# Notebook: antibody mutations against an acyl carrier protein

## Target, site and starting design

The target was an acyl carrier protein from Phyllobacteriaceae, a member of the small helical family that carries growing acyl chains during fatty acid synthesis. The binder was an antibody Fv, one heavy-chain and one light-chain variable domain.

Nothing described here was made or tested in a laboratory: structures and outcomes alike are computed, and every binding effect is a prediction.

Target sequence: MDPDTARQQIRDKITALAESLGNKADGLGDDDFIPQLDILDSAATMELIMWLEQTYGISIPDDDLTIENFGTINLIAGYVTKNG

Starting design: VH: DVQLQESGPSLVKPSQTLSLTCSVTGDPRPFYGMSWIRKFPGNRLEYMGFVWADNFGYYNPSLKSRISITRDTSKNQYYLDLNSVTTEDTATYYCANFQGDYWGQGTLVTVSA VL: DIVLTQSPATLSVTPGNSVSLSCRASQSPYHFYHWYQQKSHESPRLLIKYQYGEGSGIPSRFSGSGSGTDFTLSINSVETEDFGMYFCQQSVMRLTTFGGGTKLEIK

The predicted pose of the binder on its target:
Amino acid sequence: MDPDTARQQIRDKITALAESLGNKADGLGDDDFIPQLDILDSAATMELIMWLEQTYGISIPDDDLTIENFGTINLIAGYVTKNG
Amino acid sequence: DVQLQESGPSLVKPSQTLSLTCSVTGDPRPFYGMSWIRKFPGNRLEYMGFVWADNFGYYNPSLKSRISITRDTSKNQYYLDLNSVTTEDTATYYCANFQGDYWGQGTLVTVSA
Amino acid sequence: DIVLTQSPATLSVTPGNSVSLSCRASQSPYHFYHWYQQKSHESPRLLIKYQYGEGSGIPSRFSGSGSGTDFTLSINSVETEDFGMYFCQQSVMRLTTFGGGTKLEIK
């Protein structure tokens, strides 16, 4: 999959999840560290993980589910395009 | 106006499977998933795992070989199965929604020969 | 995994005095941490959800603070109904974990 397409899909999903919580994610950059932005709660984070598995046809092992792999749009996109 | 209640046996023999049910009454809309948590003698809490929607959930690695958490959305019920229990599994078992704002009353399960 | 270490294990206090309970994380859980109260013979109750404020019906004498890896639950003017166990919890990405708990008891 085209990495730019994956980044945009992921940005759109994170924005939608944040908006459903009443948060704004306008201008979310690809290297912004999402946990520090306080725009998603734990439930929205799990919804994002489930959406990633469905959308990119992957199964994310427990050991891979870390801040180091999923803290930014670039990191998530790299993970799903490398492992999908 | 949501209520959670655990049900199942209070006494289980070693090597058997512990099976518990969490029943939800009231408006289930605010739920994203259901967790199982247990409290050991000595007041330590252990997060056992959760089931989300459909076939998505996570299990505490210390329990992963023995635990199953499942759901039946048509009955608004969630299930805990813990295989091959020992006396170390004696605890009060709770269900709680994933967000942690709704908890059942808890049910004490004693594992004893 | 993020390990949560609570201190002290037991805290004795005279009602009317204020206390602080400590929770230290092995790495930052950012805003994904919470405090629970569990009184004898009751289920845990959510006291503080750091990014989303206090749980429903929680008295204003309870407050959370901290940053990075160090978090504090403060109870101003402890009342007799406050005695029991207090747990911190984190919910970052992985399965959630609890701290070992602090028992708040009457001096």

Residues are numbered sequentially along each chain, not by an antibody numbering scheme.

The modelled site covered target helix residues from P35 to E53, the loop residues F33 and D38 to D41, and a second stretch from D62 to F70. It mixed greasy side chains (M46, I49, M50, I67) with acidic ones (E47, E53, D62, D63).

In the starting model, the heavy chain covered the helix mainly through CDR-H2. Heavy-chain F50 touched target M46; W52 lay against A43, M46 and M50 and hydrogen-bonded to E47; F56 met I49, M50 and E53; and Y58 sat against D62. From CDR-H3, F98 contacted S42, A43 and M46. On the light chain, CDR-L1 supplied Y30 (against F33, P35 and Q36), H31 (hydrogen bonds to D38 and to the backbone of P35 and L40) and F32 (against L40, D41 and S42). CDR-L3 added S91, hydrogen-bonded to S42, with V92 on I67 and M93 on F70.

Each trial below changed the working design, meaning the best-ranked design up to that point.

## Trial 1: heavy-chain F56A

The mutation F56A, in CDR-H2, was predicted to be strongly deleterious, and the working design stayed as it was. F56 had rested on target I49, M50 and E53. With alanine there, the model no longer settled on a reliable placement, so no new contacts can be read. A likely reason is size: alanine is too small to fill the space of a phenylalanine ring.

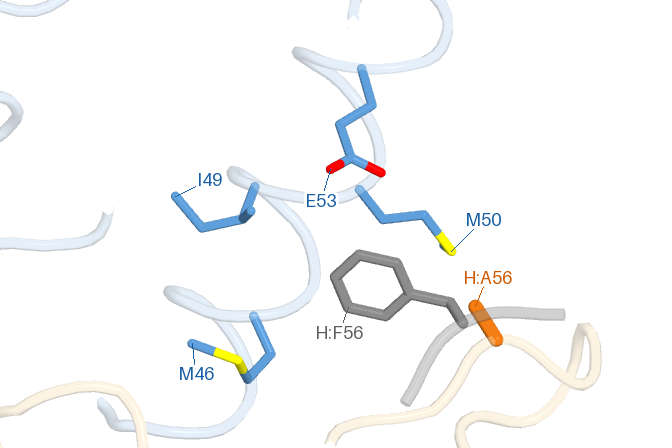
Heavy-chain F56A near target M46, I49, M50 and E53, laid onto the earlier pose, with the old side chain gray, the new one orange and target residues blue. These views use one predicted model apiece and draw its polar contacts as dashes; the text goes by what most predictions agree on, which may be fewer bonds.

## Trial 2: light-chain Y52P

Y52P, in CDR-L2, scored far below the working design, which was kept. Y52 had no steady contact with the target, so lost contacts do not explain the result, and the variant had no trustworthy pose to inspect. Proline restricts the backbone, so it may have disturbed the loop itself.

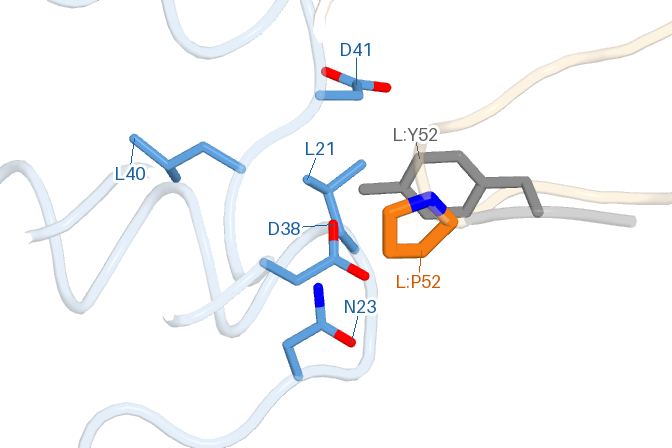
Light-chain Y52P with target residues L21, N23, D38, L40 and D41.

## Trial 3: light-chain F32Y, Y52F and M93S

This trial combined F32Y in CDR-L1, Y52F in CDR-L2 and M93S in CDR-L3. Together they made the design much less likely to bind, by the model, and were not carried forward. Beforehand, F32 lay against target L40, D41 and S42, and M93 against F70, while Y52 had no steady partner. The interface could not be placed with confidence afterwards. Serine is smaller and more polar than methionine, which may have cost greasy contact, but the trial cannot separate the three mutations.

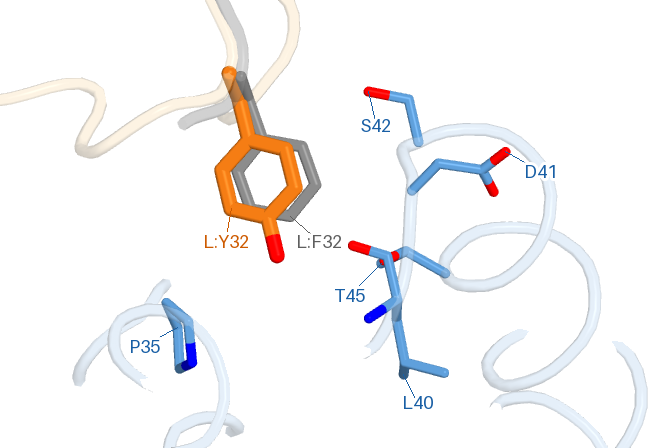
Light-chain F32Y near target P35, L40, D41, S42 and T45, laid onto the earlier pose.

## Trial 4: heavy-chain W52L and A53T, light-chain M93Y

W52L and A53T in CDR-H2 were joined by M93Y in CDR-L3. The set was predicted to be highly deleterious, and the working design stood. W52 had covered target A43, M46 and M50 and hydrogen-bonded to E47; A53 only grazed M50; M93 touched F70. The model gave no dependable arrangement for the replacements. Leucine lacks both the aromatic ring and the hydrogen-bonding group of tryptophan, a plausible contributor, though blame cannot be assigned within the set.

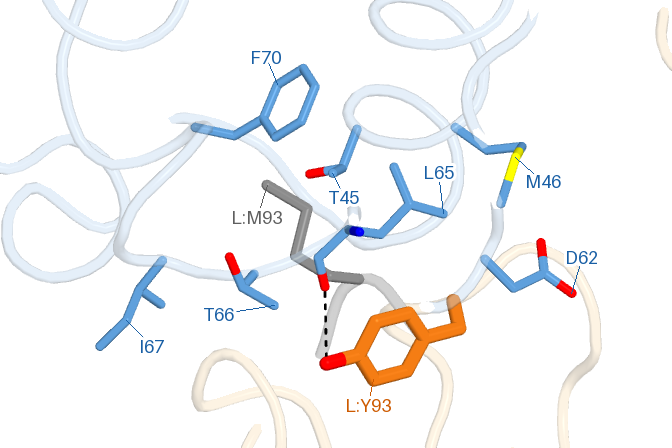
Light-chain M93Y with target residues T45, M46, D62, L65, T66, I67 and F70.

## Trial 5: light-chain Q51Y

Q51Y, in CDR-L2, was predicted to be neutral, so the working design was left unchanged. Q51 had made no steady contact. Y51 lay against target D38 and I39 and hydrogen-bonded to the backbone of D38, yet light-chain F32 lost its contact with L40. The new contacts may have been offset by changes elsewhere; the contacts alone do not settle it.

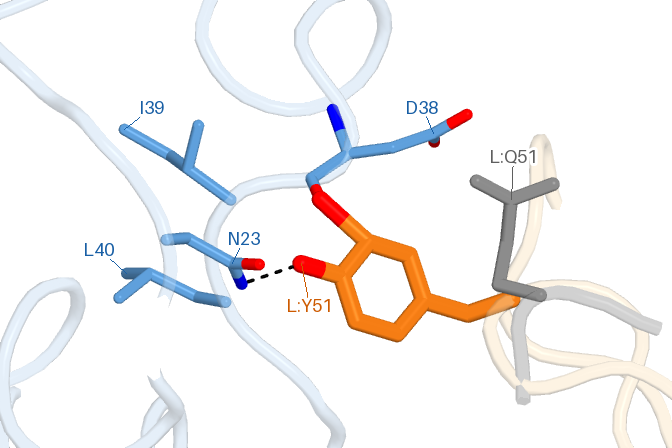
Light-chain Q51Y with target residues N23, D38, I39 and L40.

## Trial 6: light-chain Y30G

Y30G, in CDR-L1, scored far below the working design and was set aside. Y30 had covered target F33, P35 and Q36. Glycine has no side chain with which to replace that aromatic surface, which probably explains much of the loss; the model found no firm pose for the variant.

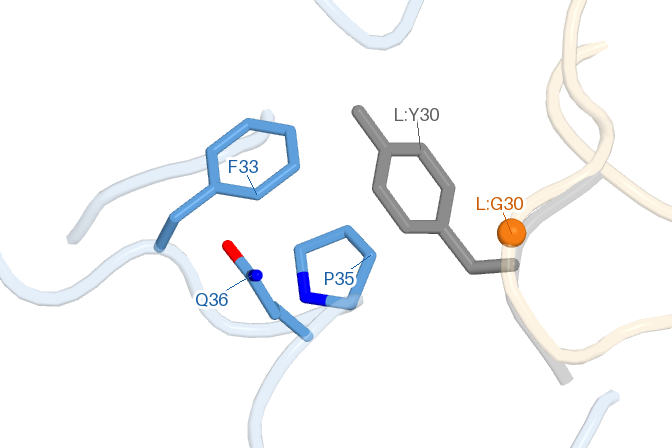
Light-chain Y30G near target F33, P35 and Q36, laid onto the earlier pose.

## Trial 7: heavy-chain F56W, light-chain F32K and Y52H

Here F56W in CDR-H2 was combined with F32K in CDR-L1 and Y52H in CDR-L2. By the model, the triple variant was much less likely to bind, and the working design remained. F56 had been against target I49, M50 and E53, and F32 against L40, D41 and S42; Y52 had no steady contact. No reliable new interface emerged. Tryptophan is bulkier than phenylalanine, and lysine swaps a greasy ring for a charged chain, but either change, or the third, could be responsible.

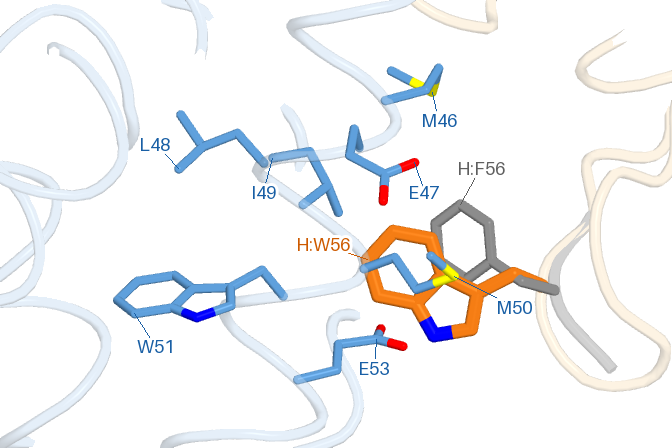
Heavy-chain F56W near target M46, E47, L48, I49, M50, W51 and E53, laid onto the earlier pose.

## Trial 8: heavy-chain F56I

F56I was predicted to be deleterious, though less severely than F56A, and the working design held. The phenylalanine had touched target I49, M50 and E53; the isoleucine variant had no confident placement. Isoleucine is greasy but not aromatic, which suggests that hydrophobicity alone did not replace the ring.

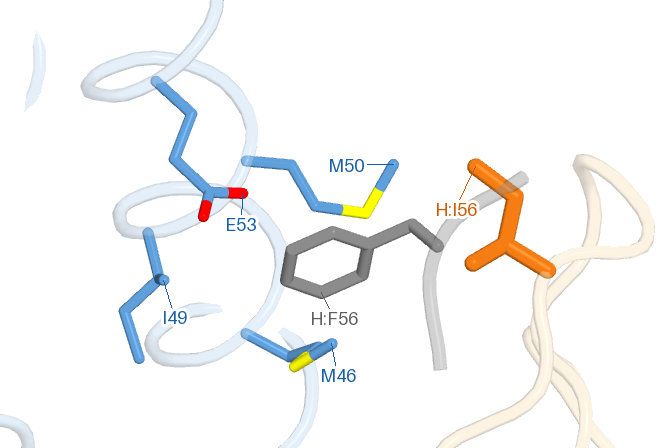
Heavy-chain F56I with target residues M46, I49, M50 and E53.

## Trial 9: heavy-chain Y32H and Y58R, light-chain R94A

Y32H in CDR-H1, Y58R in CDR-H2 and R94A in CDR-L3 were introduced together. The combination scored above the working design and replaced it. Y58 had lain against target D62; R58 formed a salt bridge with D62 and also contacted L65. R94 had made only marginal contact with D62 and L65, whereas A94 rested on M46. H32 had no steady contact. The opposite charges of arginine and aspartate offer a sensible partial reason, but the gain belongs to the set.

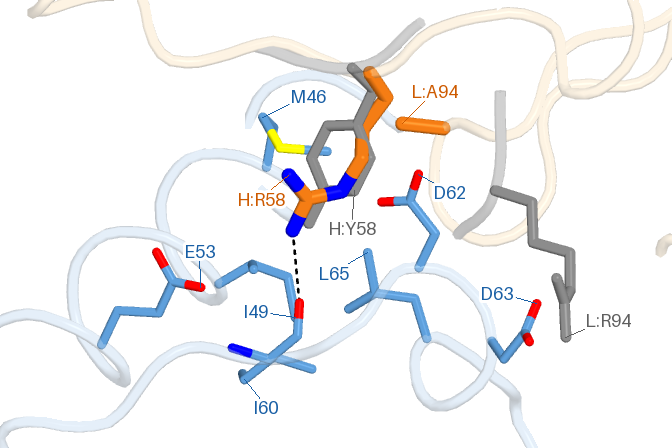
Heavy-chain Y58R and light-chain R94A with target residues M46, I49, E53, I60, D62, D63 and L65.

## Trial 10: heavy-chain D54S and R58N, light-chain Y50Q

D54S and R58N, both in CDR-H2, were tried with Y50Q in CDR-L2. The set was predicted to be strongly deleterious and was not kept. The antibody took a different pose, in which none of the three new residues had a steady target contact. Lost were R58's salt bridge with D62 and Y50's contacts with D41 and S42. Asparagine carries no charge to pair with D62, which may have contributed, but the mutations were not separated.

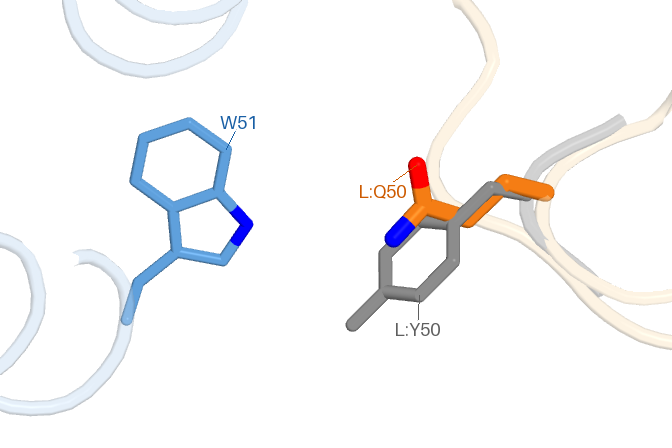
Light-chain Y50Q beside target W51, with the old binder laid onto the new pose.

## Trial 11: heavy-chain F56G, light-chain Y30D and S91Q

F56G in CDR-H2, Y30D in CDR-L1 and S91Q in CDR-L3 together scored below the working design, which stayed in place. F56 had covered target M46 and M50, but G56 only brushed M50. Y30 had touched F33, P35 and I67; D30 made only marginal contact there. Q91 kept a hydrogen bond to S42 but lost the one made by the S91 backbone. R58 gained a salt bridge with E53, without rescuing the prediction. The loss of two aromatic rings is a reasonable suspect, shared across the set.

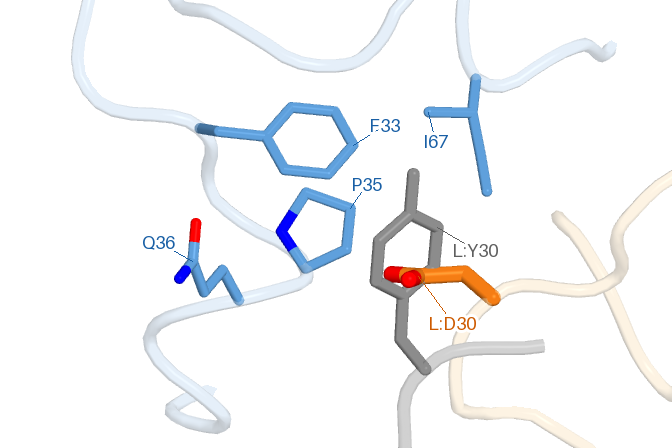
Light-chain Y30D with target residues F33, P35, Q36 and I67.

## Trial 12: heavy-chain H32K, light-chain F32Y and M93S

H32K in CDR-H1 accompanied F32Y in CDR-L1 and M93S in CDR-L3. This variant was much less likely to bind, by the model, and the working design was retained. H32 had no steady contact, F32 touched target D41, and M93 reached T45, L65, T66 and I67. The variant's pose was too uncertain to interpret. Serine in place of methionine would offer less greasy surface, but again the effects are entangled.

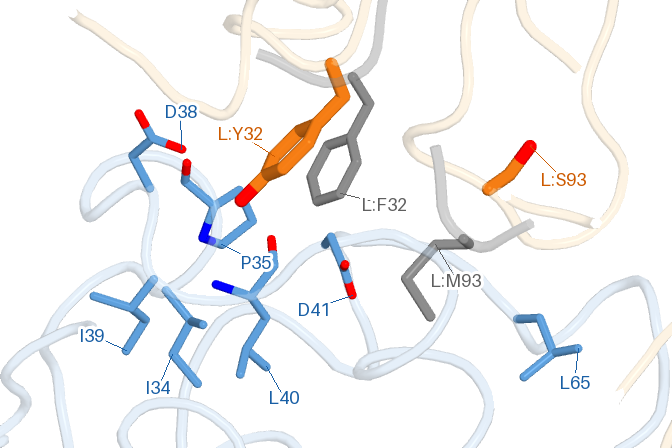
Light-chain M93S and F32Y near target I34, P35, D38, I39, L40, D41 and L65, laid onto the earlier pose.

## Trial 13: heavy-chain W52F

W52F, in CDR-H2, scored far above the working design and became the new one. W52 had contacted target A43, M46, E47 and M50 and hydrogen-bonded to E47. F52 gave up that bond but stayed on A43, M46 and M50. Meanwhile, R58 gained a hydrogen bond to the backbone of L65, and light-chain F32 regained S42. The smaller, still aromatic ring may suit this greasy patch better, although the contacts do not fully account for so large a gain.

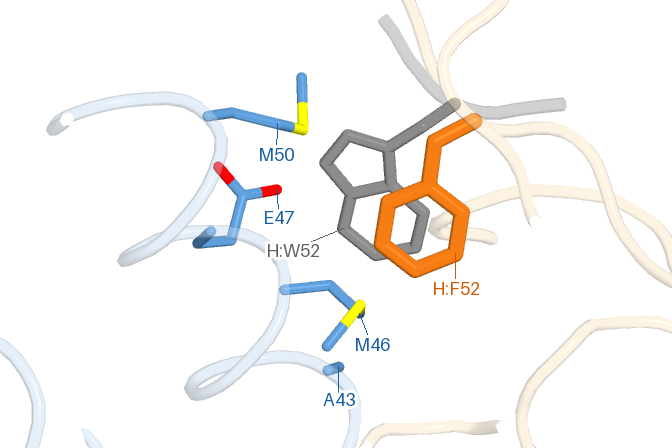
Heavy-chain W52F with target residues A43, M46, E47 and M50.

## Trial 14: heavy-chain F52I, R58K and F98N

F52I and R58K in CDR-H2 came with F98N in CDR-H3. Together they were predicted to be highly deleterious, so the working design was kept. The pose shifted. I52 still met target M46 and M50 but not A43; K58 exchanged the salt bridge with D62 for one with E53; and N98 contacted M46 rather than S42 and A43. Heavy-chain K64 also lost its salt bridge with D62. Replacing two aromatic residues with non-aromatic ones may have weakened the greasy contact, but no single mutation can be blamed.

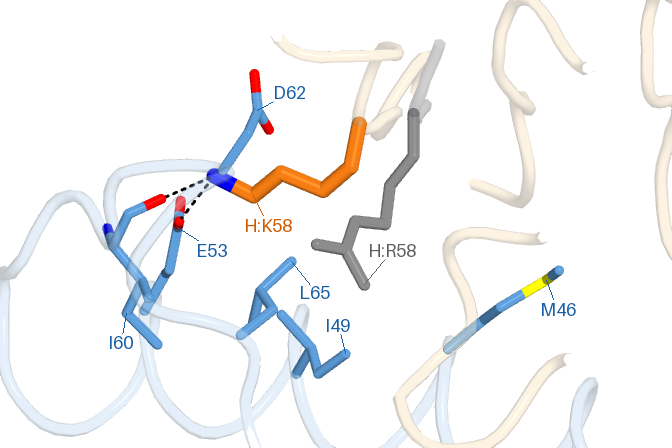
Heavy-chain R58K with target residues M46, I49, E53, I60, D62 and L65.

## Trial 15: light-chain Y30F

Y30F, a CDR-L1 mutation that removes only a hydroxyl group, made the design less likely to bind, by the model, and was not adopted. F30 kept the contacts with target F33, P35 and Q36 and added I67. Heavy-chain R58 lost its hydrogen bond to the backbone of L65. The missing polar group may matter, but the contacts show no direct bond from it, so the cause remains open.

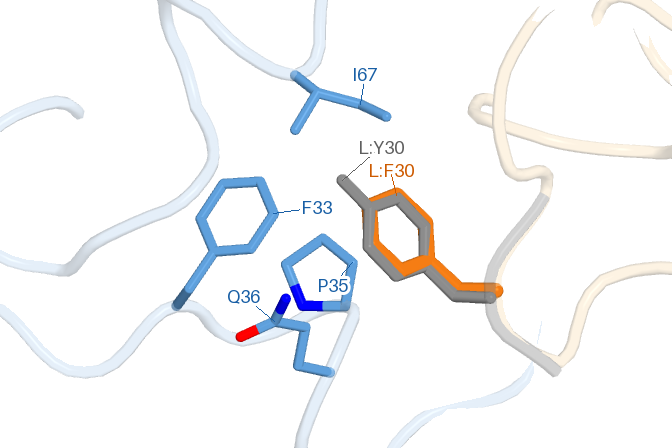
Light-chain Y30F with target residues F33, P35, Q36 and I67.

## Trial 16: heavy-chain F50L, F56D and G57L

Three CDR-H2 mutations, F50L, F56D and G57L, were made at once. The variant scored far below the working design, which was unchanged. F50 had rested on target M46, and F56 on M46, I49 and M50; G57 had no steady contact. No credible pose replaced them. Aspartate would put a negative charge on a greasy patch close to acidic E53, a likely problem, though the other two mutations may also have contributed.

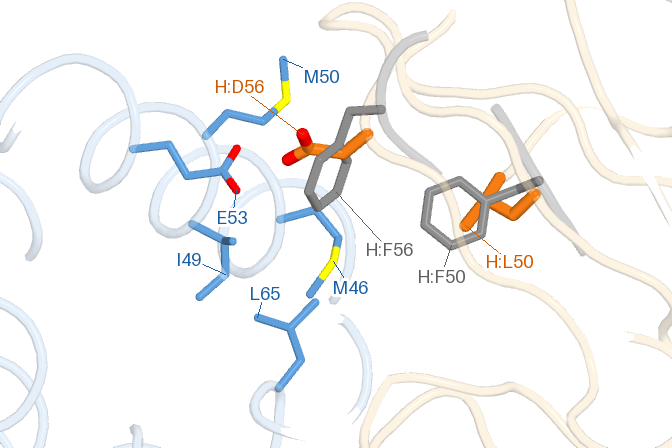
Heavy-chain F56D and F50L near target M46, I49, M50, E53 and L65, laid onto the earlier pose.

## Final design

The overall best was the design from trial 13, carrying heavy-chain Y32H, W52F and Y58R and light-chain R94A. It was predicted to bind far better than the starting design, with a confidently modelled interface.

Final design: VH: DVQLQESGPSLVKPSQTLSLTCSVTGDPRPFHGMSWIRKFPGNRLEYMGFVFADNFGRYNPSLKSRISITRDTSKNQYYLDLNSVTTEDTATYYCANFQGDYWGQGTLVTVSA VL: DIVLTQSPATLSVTPGNSVSLSCRASQSPYHFYHWYQQKSHESPRLLIKYQYGEGSGIPSRFSGSGSGTDFTLSINSVETEDFGMYFCQQSVMALTTFGGGTKLEIK

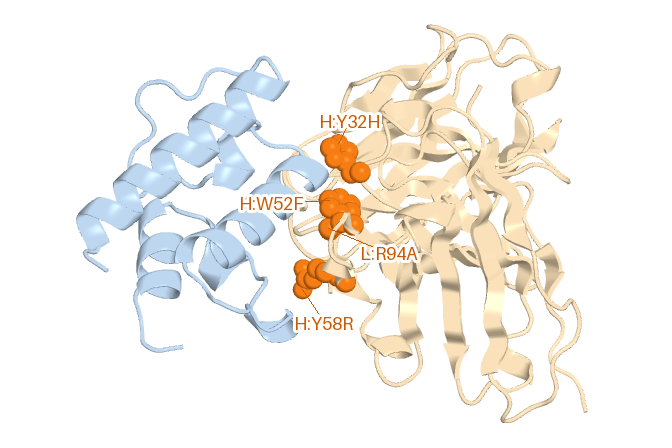
The whole final complex, with the target pale blue, the binder pale orange and the side chains that differ from the start shown as orange spheres.

## What this target wants from a binder

The predictions favor an aromatic CDR-H2 surface over the greasy helix face formed by target A43, M46, I49 and M50. Heavy-chain position 56 is the clearest case: phenylalanine outscored alanine and isoleucine in single mutations, and sets containing tryptophan, glycine or aspartate also lost. At position 52, phenylalanine beat tryptophan directly; leucine and isoleucine appeared only in losing sets. Heavy-chain F50 and F98 also sit on this surface, but were changed only alongside other residues.

Near target D62 and D63, positive charge looks favorable. Heavy-chain R58 arrived in a winning set, and its replacement by asparagine or lysine came in losing ones; K64 bridges both aspartates in the final model. Arginine is therefore a sensible choice at 58, not a proven one.

On the light chain, the predictions favor tyrosine at position 30, against target F33, P35 and Q36: glycine was far worse and even phenylalanine was worse. H31 and S91 supply hydrogen bonds around D38 and S42; H31 was never varied, and S91 only within a set. Keeping F32, Y50 and M93 is prudent, though their changes were always bundled. Light-chain A94 came with the winning set, so its own value is unknown.

The predictions advise against shrinking the key aromatic residues, placing acidic groups beside the target's acidic side chains, or putting proline at light-chain 52, even though that residue lacks steady target contact. Light-chain position 51 looks tolerant, since tyrosine there was neutral. New contacts alone did not guarantee a better prediction.